# Mutating a minibinder against GemA

The starting design was a 68-residue minibinder with four helices, and its target was the regulatory protein GemA. All structures were predicted and all binding outcomes inferred from them; nothing was measured.

Target sequence: MPRQAASHRNAELAQIHIAKTQLGMEDDAYRNILWTIGRVRSSKDLDWAGRKRVLDHMRACGWKPERKRDPAGTALADDAQSRKIRAIWLALHDAGVVRNASEQSLLAYVKRQTGVAALDWLKMDQASKVIEALKRWAARSGVMLES

Starting design: SFSSAAALRRARRLARYLARIVMNDDEDEEAKREQKELLATMSPEERADAFDYAYRILSKGYFEELLQ

A model of the two together, with the target as the first chain:
């Protein structure tokens, strides 16, 4: 499970560094934790159990990792929203409204609308706003969209 | 939720600094300095939102895309 395991490893390493920052932990204290708790000199060398032990230690130091999410505002766009954006873009191109159907052209439009240069980085609310803007453009141009 | 395009741009920058810090095992002193300076411009709520955004991006494995 290399790609899935790498994603969980990256998530755990990100949490460790977020905890270090939010606790205001000095570099020396951090390195001491890696050695005494994780038996490594570098966090990249922690195995799954080591990352868990270090994170547990950070929580014991007072780190509060839990944060309530706003799914409408902070969650990333799902695959359905991304597919919808691409589908409407293609429909506008097929109708001659958009002359260039390339990924680069779509990303330039998205960047102008949201400031985000990659579709996979859009938040759910941003993706919804892009979809609404594209629907309005299609309506102004007389393009009928499939639901 | 991010209140503006500028807030989202700051969250993306934070994600890039965090990715560099993680990949270099907290030894990228420029990234650490830049992250500290960026966080100083944020309210506690924006910091929480930005770290949540960065955590979610990194959890999806977008390290290489962030660093380009």
């Amino acid at each position: 499970m290399p790609r899935q395991a790498a994603s969980h490893r990256n998530a755990e390493l990100a949490q460790i560094h977020i905890a270090k920052t939010q606790l205001g932990m000095e570099d020396d204290a951090y390195r001491n934790i890696l050695w005494t708790i994780g038996r490594v000199r570098s966090s990249k060398d922690l195995d799954w159990a080591g990352r868990k032990r270090v994170l547990d230690h950070m929580r014991a130091c007072g780190w509060k990792p839990e944060r309530k999410r706003d799914p409408a505002g902070t969650a990333l766009a799902d695959d359905a929203q991304s597919r919808k954006i691409r589908a409407i873009w293609l429909a506008l191109h097929d109708a001659g409204v958009v002359r260039n159907a390339s990924e680069q052209s779509l990303l330039a439009y998205v960047k102008r609308q949201t400031g985000v240069a990659a579709l996979d980085w859009l938040k759910m609310d941003q993706a919804s706003k892009v979809i609404e803007a594209l629907k309005r453009w299609a309506a102004r141009s007389g393009v009928m969209l499939e639901s | 939720s991010f209140s503006s395009a500028a807030a989202l741009r700051r969250a993306r920058r934070l994600a890039r600094y965090l990715a560099r810090i993680v990949m270099n095992d907290d030894e990228d002193e420029e990234a650490k300095r830049e992250q500290k300076e960026l966080l100083a411009t944020m309210s506690p709520e924006e910091r929480a939102d930005a770290f949540d955004y960065a955590y979610r991006i990194l959890s999806k494995g977008y390290f290489e895309e962030l660093l380009q």

Binder helices 1 and 3 lay against the target helix running through A14, H17, I18 and Q22. The acidic loop after binder helix 1 faced target K20 and R31. Binder helix 3 also reached target R67 and L76, while helix 4 touched target N10 and W121.

Each mutant was built on the best design so far, called the baseline, and compared with it. Mutations always refer to the binder.

## 1. A48L

Binder A48, in helix 3, rested against target R67. The A48L mutant was predicted to bind about as well as the baseline and was not kept. The leucine only grazed target Q22, and binder I57 and K60 came away from target L76. The larger side chain had found no firm packing.

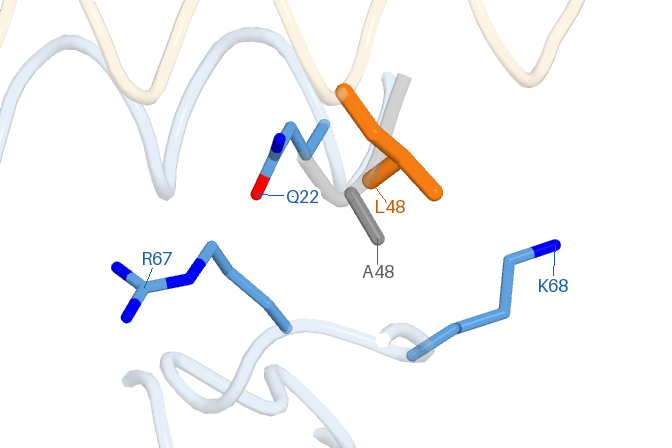
A48L near target Q22, R67 and K68, with the old side chain in gray, the new one in orange and target residues in blue. These views use one predicted model apiece and draw its polar contacts as dashes; the text counts only contacts that most of the models share.

## 2. V22I + F51M

Binder V22, in helix 1, touched target L13, A14 and H17, while F51, in helix 3, lay on target I18 and Q22. Introduced into the baseline, the pair produced no net change in predicted binding and was set aside. In a shifted pose, the isoleucine lost target A14 and the methionine added target T21. Both side chains remained hydrophobic, which may explain the tolerance.

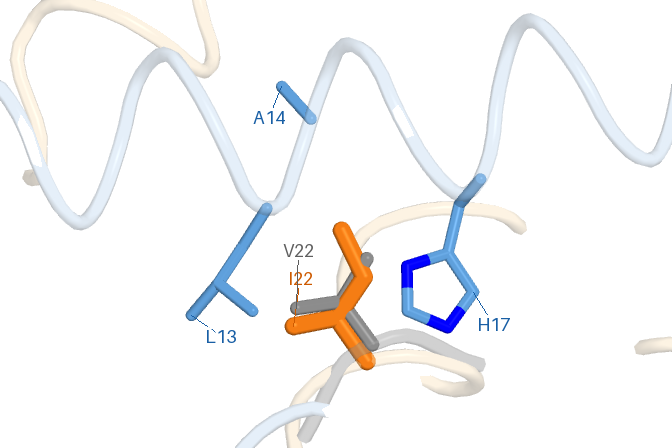
V22I beside target L13, A14 and H17, with the old binder laid onto the new pose.

## 3. D52R + E65L

Binder D52, in helix 3, brushed target R67 and R69, and E65, in helix 4, brushed target W121. For this mutant, the prediction was no change from the baseline, which stayed. The arginine only skimmed target E66, R67 and K68, and the leucine had no lasting contact. Neither position seemed to contribute much in this pose.

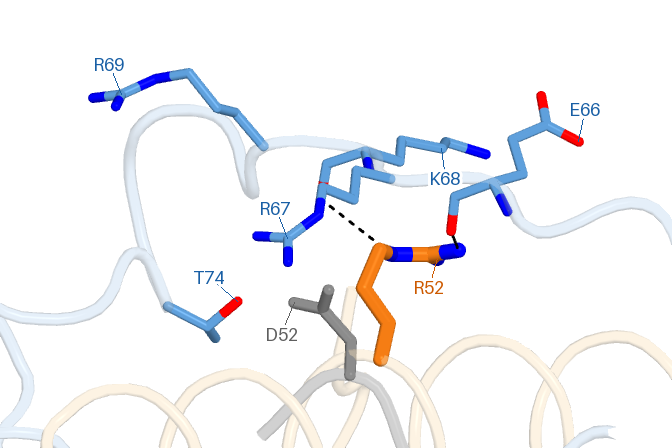
D52R near target E66, R67, K68 and R69.

## 4. Q35I + A48L

Binder Q35, in helix 2, lightly touched target T21, and A48 still rested on target R67. The mutant's modelled interaction gained strength, and it became the baseline.

I35 remained at the fringe of target T21, while L48 packed on target R67, whose long aliphatic stem can suit a leucine. The binder shifted: its L18 gained target H17, and its D25 traded target R31 for K44. Since A48L alone had been neutral, the gain probably required Q35I, alone or in combination, though its slight contact does not explain why.

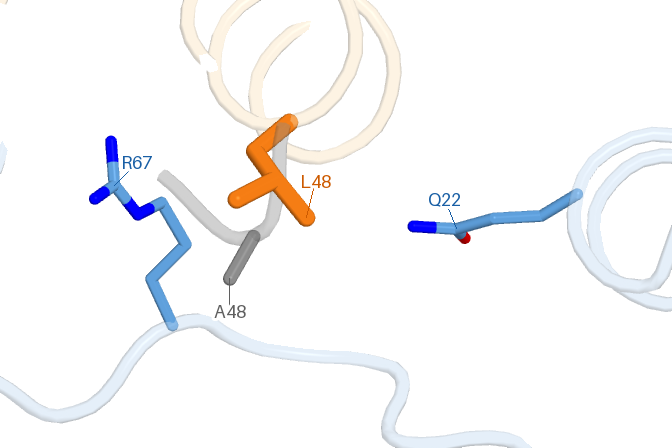
A48L with target Q22 and R67.

## 5. F51Y + Y53E

Binder F51 now lay on target T21 and Q22, and Y53, also in helix 3, grazed target L76. These mutations were expected to leave the binder far less able to bind, and were dropped. Y51 added target I18 and E53 held no steady contact, but the pose moved, separating binder D52 from target R67 and binder Y55 from target W63. Either a poorly accommodated hydroxyl at 51 or the new charge at 53 could have been responsible.

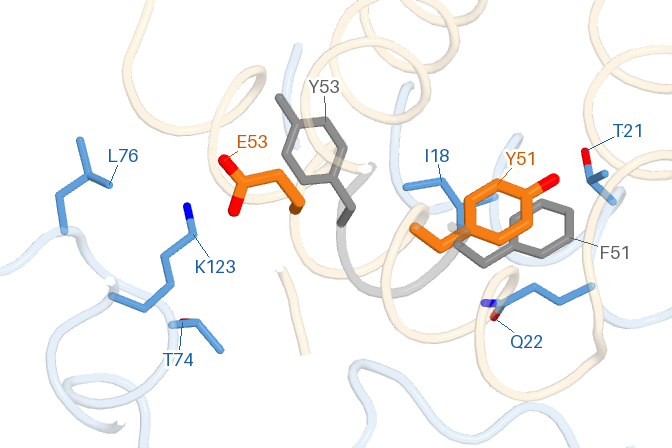
F51Y + Y53E with target I18, T21, Q22 and L76.

## 6. D26G + I57M

Binder D26, in the loop after helix 1, touched target H17 and formed a salt bridge with target R31. I57, in helix 3, had no steady partner. The mutant was predicted to bind better and became the baseline.

G26 barely reached target H17, and M57 barely reached target D120. The salt bridge was gone, but so was a close approach between two positive charges, binder K32 and target R31. That relief, or a more flexible loop, may have helped; the two mutations' effects could not be separated.

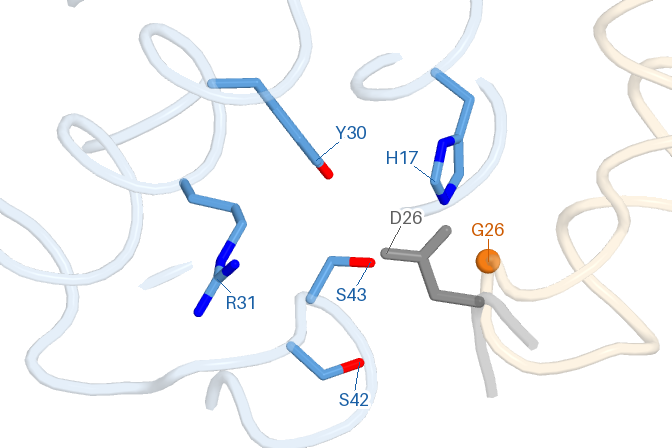
D26G near target H17, Y30 and R31.

## 7. L48M + F51Y

Binder L48 sat on target R67, and F51 on target T21 and Q22. Together, the mutations produced a large loss in predicted binding and were discarded. In a shifted pose, M48 spread over target E66, R67 and K68, Y51 held only target I18, and binder D52 lost its hydrogen bond to the backbone of target R67. F51Y had now appeared in two large losses, making it the likely cause, although it was never tried alone.

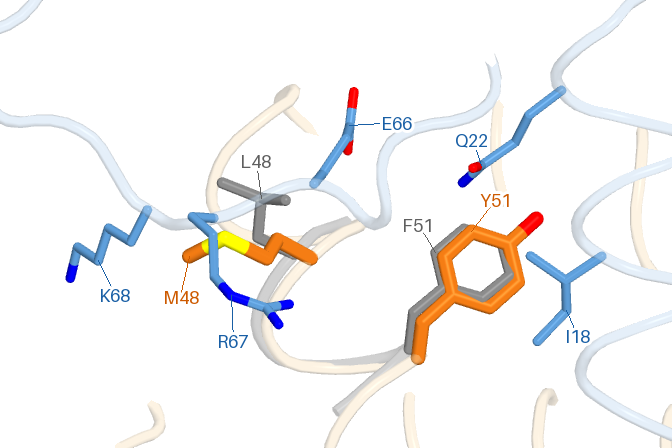
L48M + F51Y with target I18, Q22, E66, R67 and K68, the old binder laid onto the new pose.

## 8. L18N + F51S

Binder L18, in helix 1, covered target H17 and I18, next to where F51 met target T21 and Q22. The computed result was a large regression from the baseline, which stayed. The mutant could not be placed reliably on the target, so its contacts were unknown. Replacing two hydrophobic side chains with small polar ones probably removed much of the central packing.

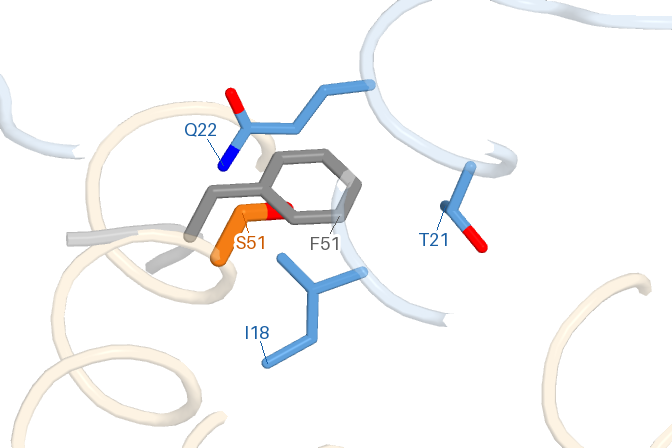
F51S with target I18, T21 and Q22.

## 9. R12V + V22M

In binder helix 1, R12 skimmed target W121, and V22 fitted against target N10, L13 and A14. The modelled interaction lost a great deal of strength, and the mutant was dropped. V12 had no lasting contact, and M22 exchanged target N10 for H17. As the pose moved, binder L18 left target H17 and I18, and binder L48 left target R67. The long methionine may have pried the helices apart, but R12V could also have contributed.

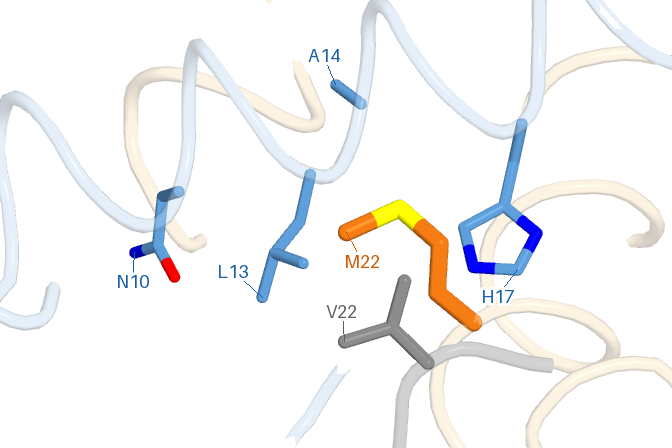
V22M against target N10, L13, A14 and H17.

## 10. L18Q + F51L

Binder L18 lay on target H17 and I18, and F51 on target T21 and Q22. This pair was expected to leave the binder less able to bind and was not kept. Q18 retained target I18 and hydrogen-bonded to target T21, but lost target H17. L51 kept the phenylalanine's partners. The new hydrogen bond apparently did not make up for reduced hydrophobic coverage at one or both positions.

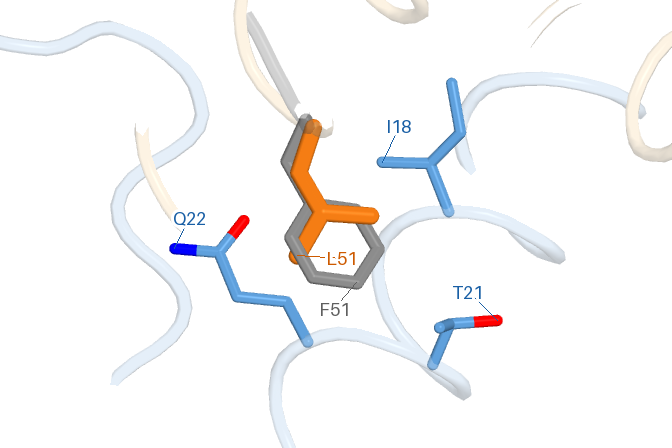
F51L against target I18, T21 and Q22.

## 11. S59A

Binder S59, in helix 3, formed a hydrogen bond with target Q15. The S59A mutant was predicted to bind far worse, so serine stayed. Alanine still touched target Q15 but had no hydroxyl to offer its amide. With nothing else mutated, the lost hydrogen bond was the most likely explanation.

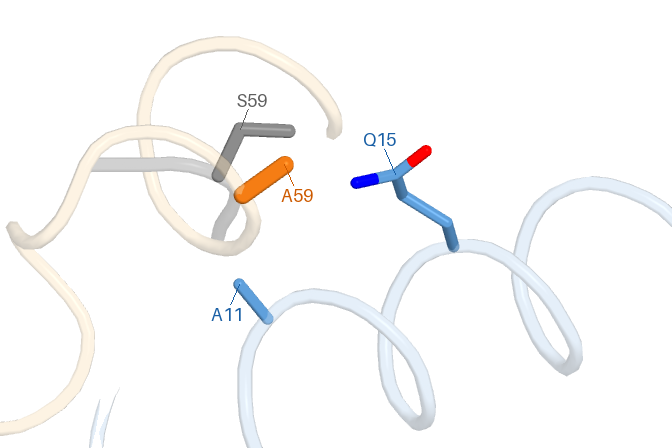
S59A near target A11 and Q15.

## 12. L18F

Binder L18 still rested on target H17 and I18. Introduced into the baseline, L18F produced a gain in predicted binding and was carried forward. The phenylalanine kept both partners and reached target T21, while binder F51 gained target I18. The broad ring probably covered this face of the target helix more completely than leucine had.

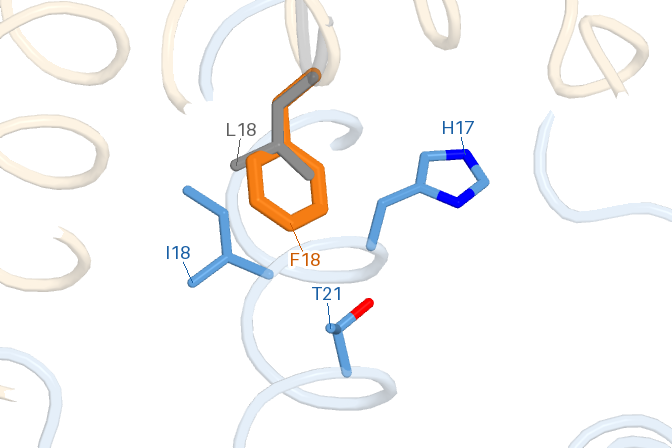
L18F against target H17, I18 and T21, with the old binder laid onto the new pose.

## 13. F2L + L39F

Binder F2, in the N-terminal loop, lay on target W121, and L39, in helix 2, grazed target T21. The prediction showed no change from the baseline, which was retained. L2 lost steady contact, F39 packed on target T21, and binder D52 lost its hydrogen bond to the backbone of target R67. These changes may have cancelled out, or each may have mattered little.

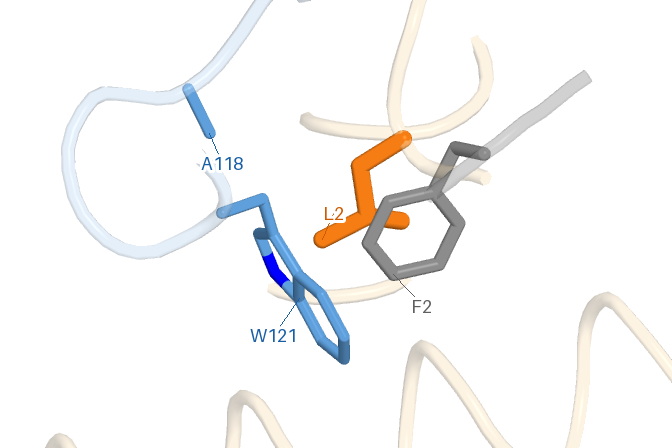
F2L near target A118 and W121.

## 14. V22T

Binder V22 nestled against target N10, L13 and A14. The mutant's modelled interaction kept the strength of the baseline, and valine stayed. Threonine touched the same residues. It shares valine's size and branching, which suggested that shape mattered more here than a purely hydrophobic surface.

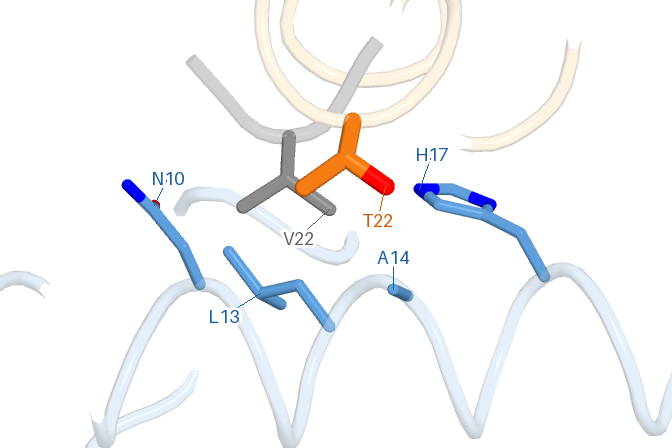
V22T beside target N10, L13, A14 and H17.

## 15. G26K

Binder G26 made only glancing contact with target H17. G26K was expected to leave the binder just as able to bind and was not adopted. The lysine barely met target K44, which left binder D25 and hydrogen-bonded to the backbones of binder I21 and N24. The loop seemed adaptable, with no special need for glycine.

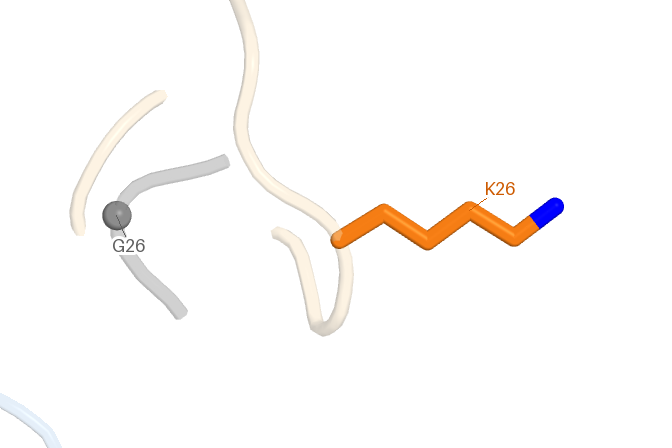
G26K, with the old binder laid onto the new pose and no target residue close enough to be drawn.

## 16. F2L + K60E

Binder F2 touched target W121, and K60, in helix 3, touched target D79. The mutant was predicted to bind about equally well, and the baseline stayed. The pose shifted, and neither new residue held a steady contact. Both original contacts therefore looked dispensable, even the one between opposite charges.

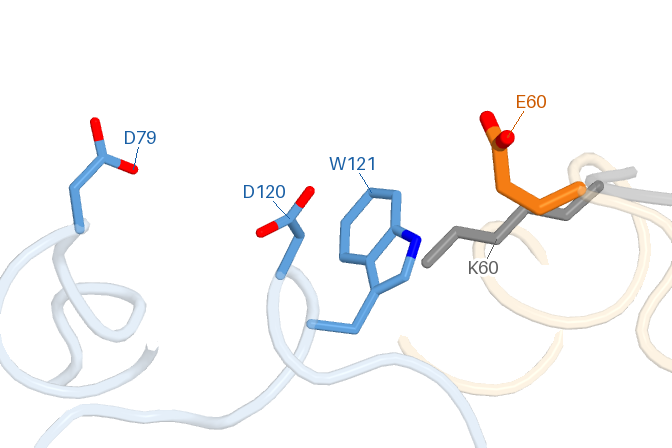
K60E near target D79, D120 and W121.

## 17. F18H + E64D

Binder F18 covered target H17, I18 and T21, while E64, in helix 4, had no steady partner. The pair produced no net change in predicted binding and was not kept. H18 preserved the packing and added a hydrogen bond to target T21; D64 stayed clear of the target. A flat ring apparently suited position 18 even when polar.

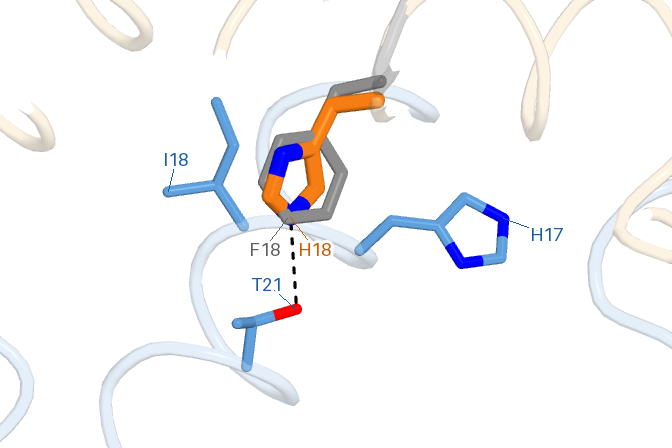
F18H against target H17, I18 and T21.

## The final design

The best design was mutant 12, carrying L18F, D26G, Q35I, A48L and I57M. It was predicted to bind far better than the starting design, with a confidently modelled interface.

Final design: SFSSAAALRRARRLARYFARIVMNDGEDEEAKREIKELLATMSPEERLDAFDYAYRMLSKGYFEELLQ

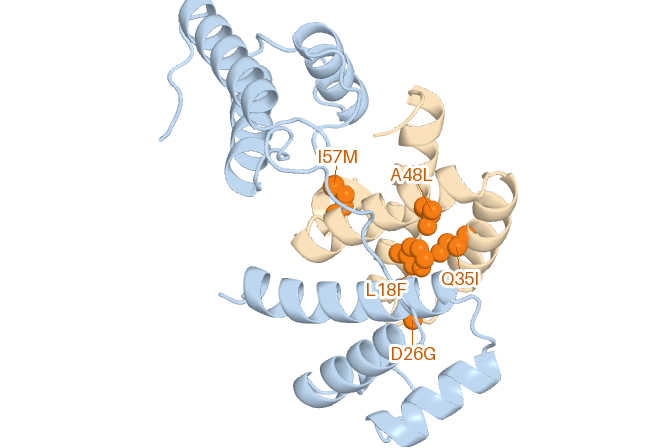
The final complex, with the target in pale blue, the binder in pale orange and the side chains that differ from the start as orange spheres.

## What GemA wants from a binder

The predictions favored broad packing over target H17, I18, T21 and Q22, supplied by a ring at binder position 18 and phenylalanine at 51. Methionine at 51 was tolerated in an early double mutant. They also favored a compact, branched residue at binder position 22, against target N10, L13 and A14, and serine at 59 to hydrogen-bond with target Q15.

Around this centre, binder E45, L48, D49 and D52 engaged target R67 through salt bridges, packing and a backbone hydrogen bond, and binder Y55 lay against target Q15, W63, P65 and E66. The individual worth of these contacts was not established. Binder positions 2, 26 and 60 appeared permissive.

The clearest change to avoid was removing the hydroxyl at binder position 59. The predictions also disfavored tyrosine at 51, methionine at 22, and polar amides at 18 combined with smaller residues at 51, although this evidence came only from double mutants.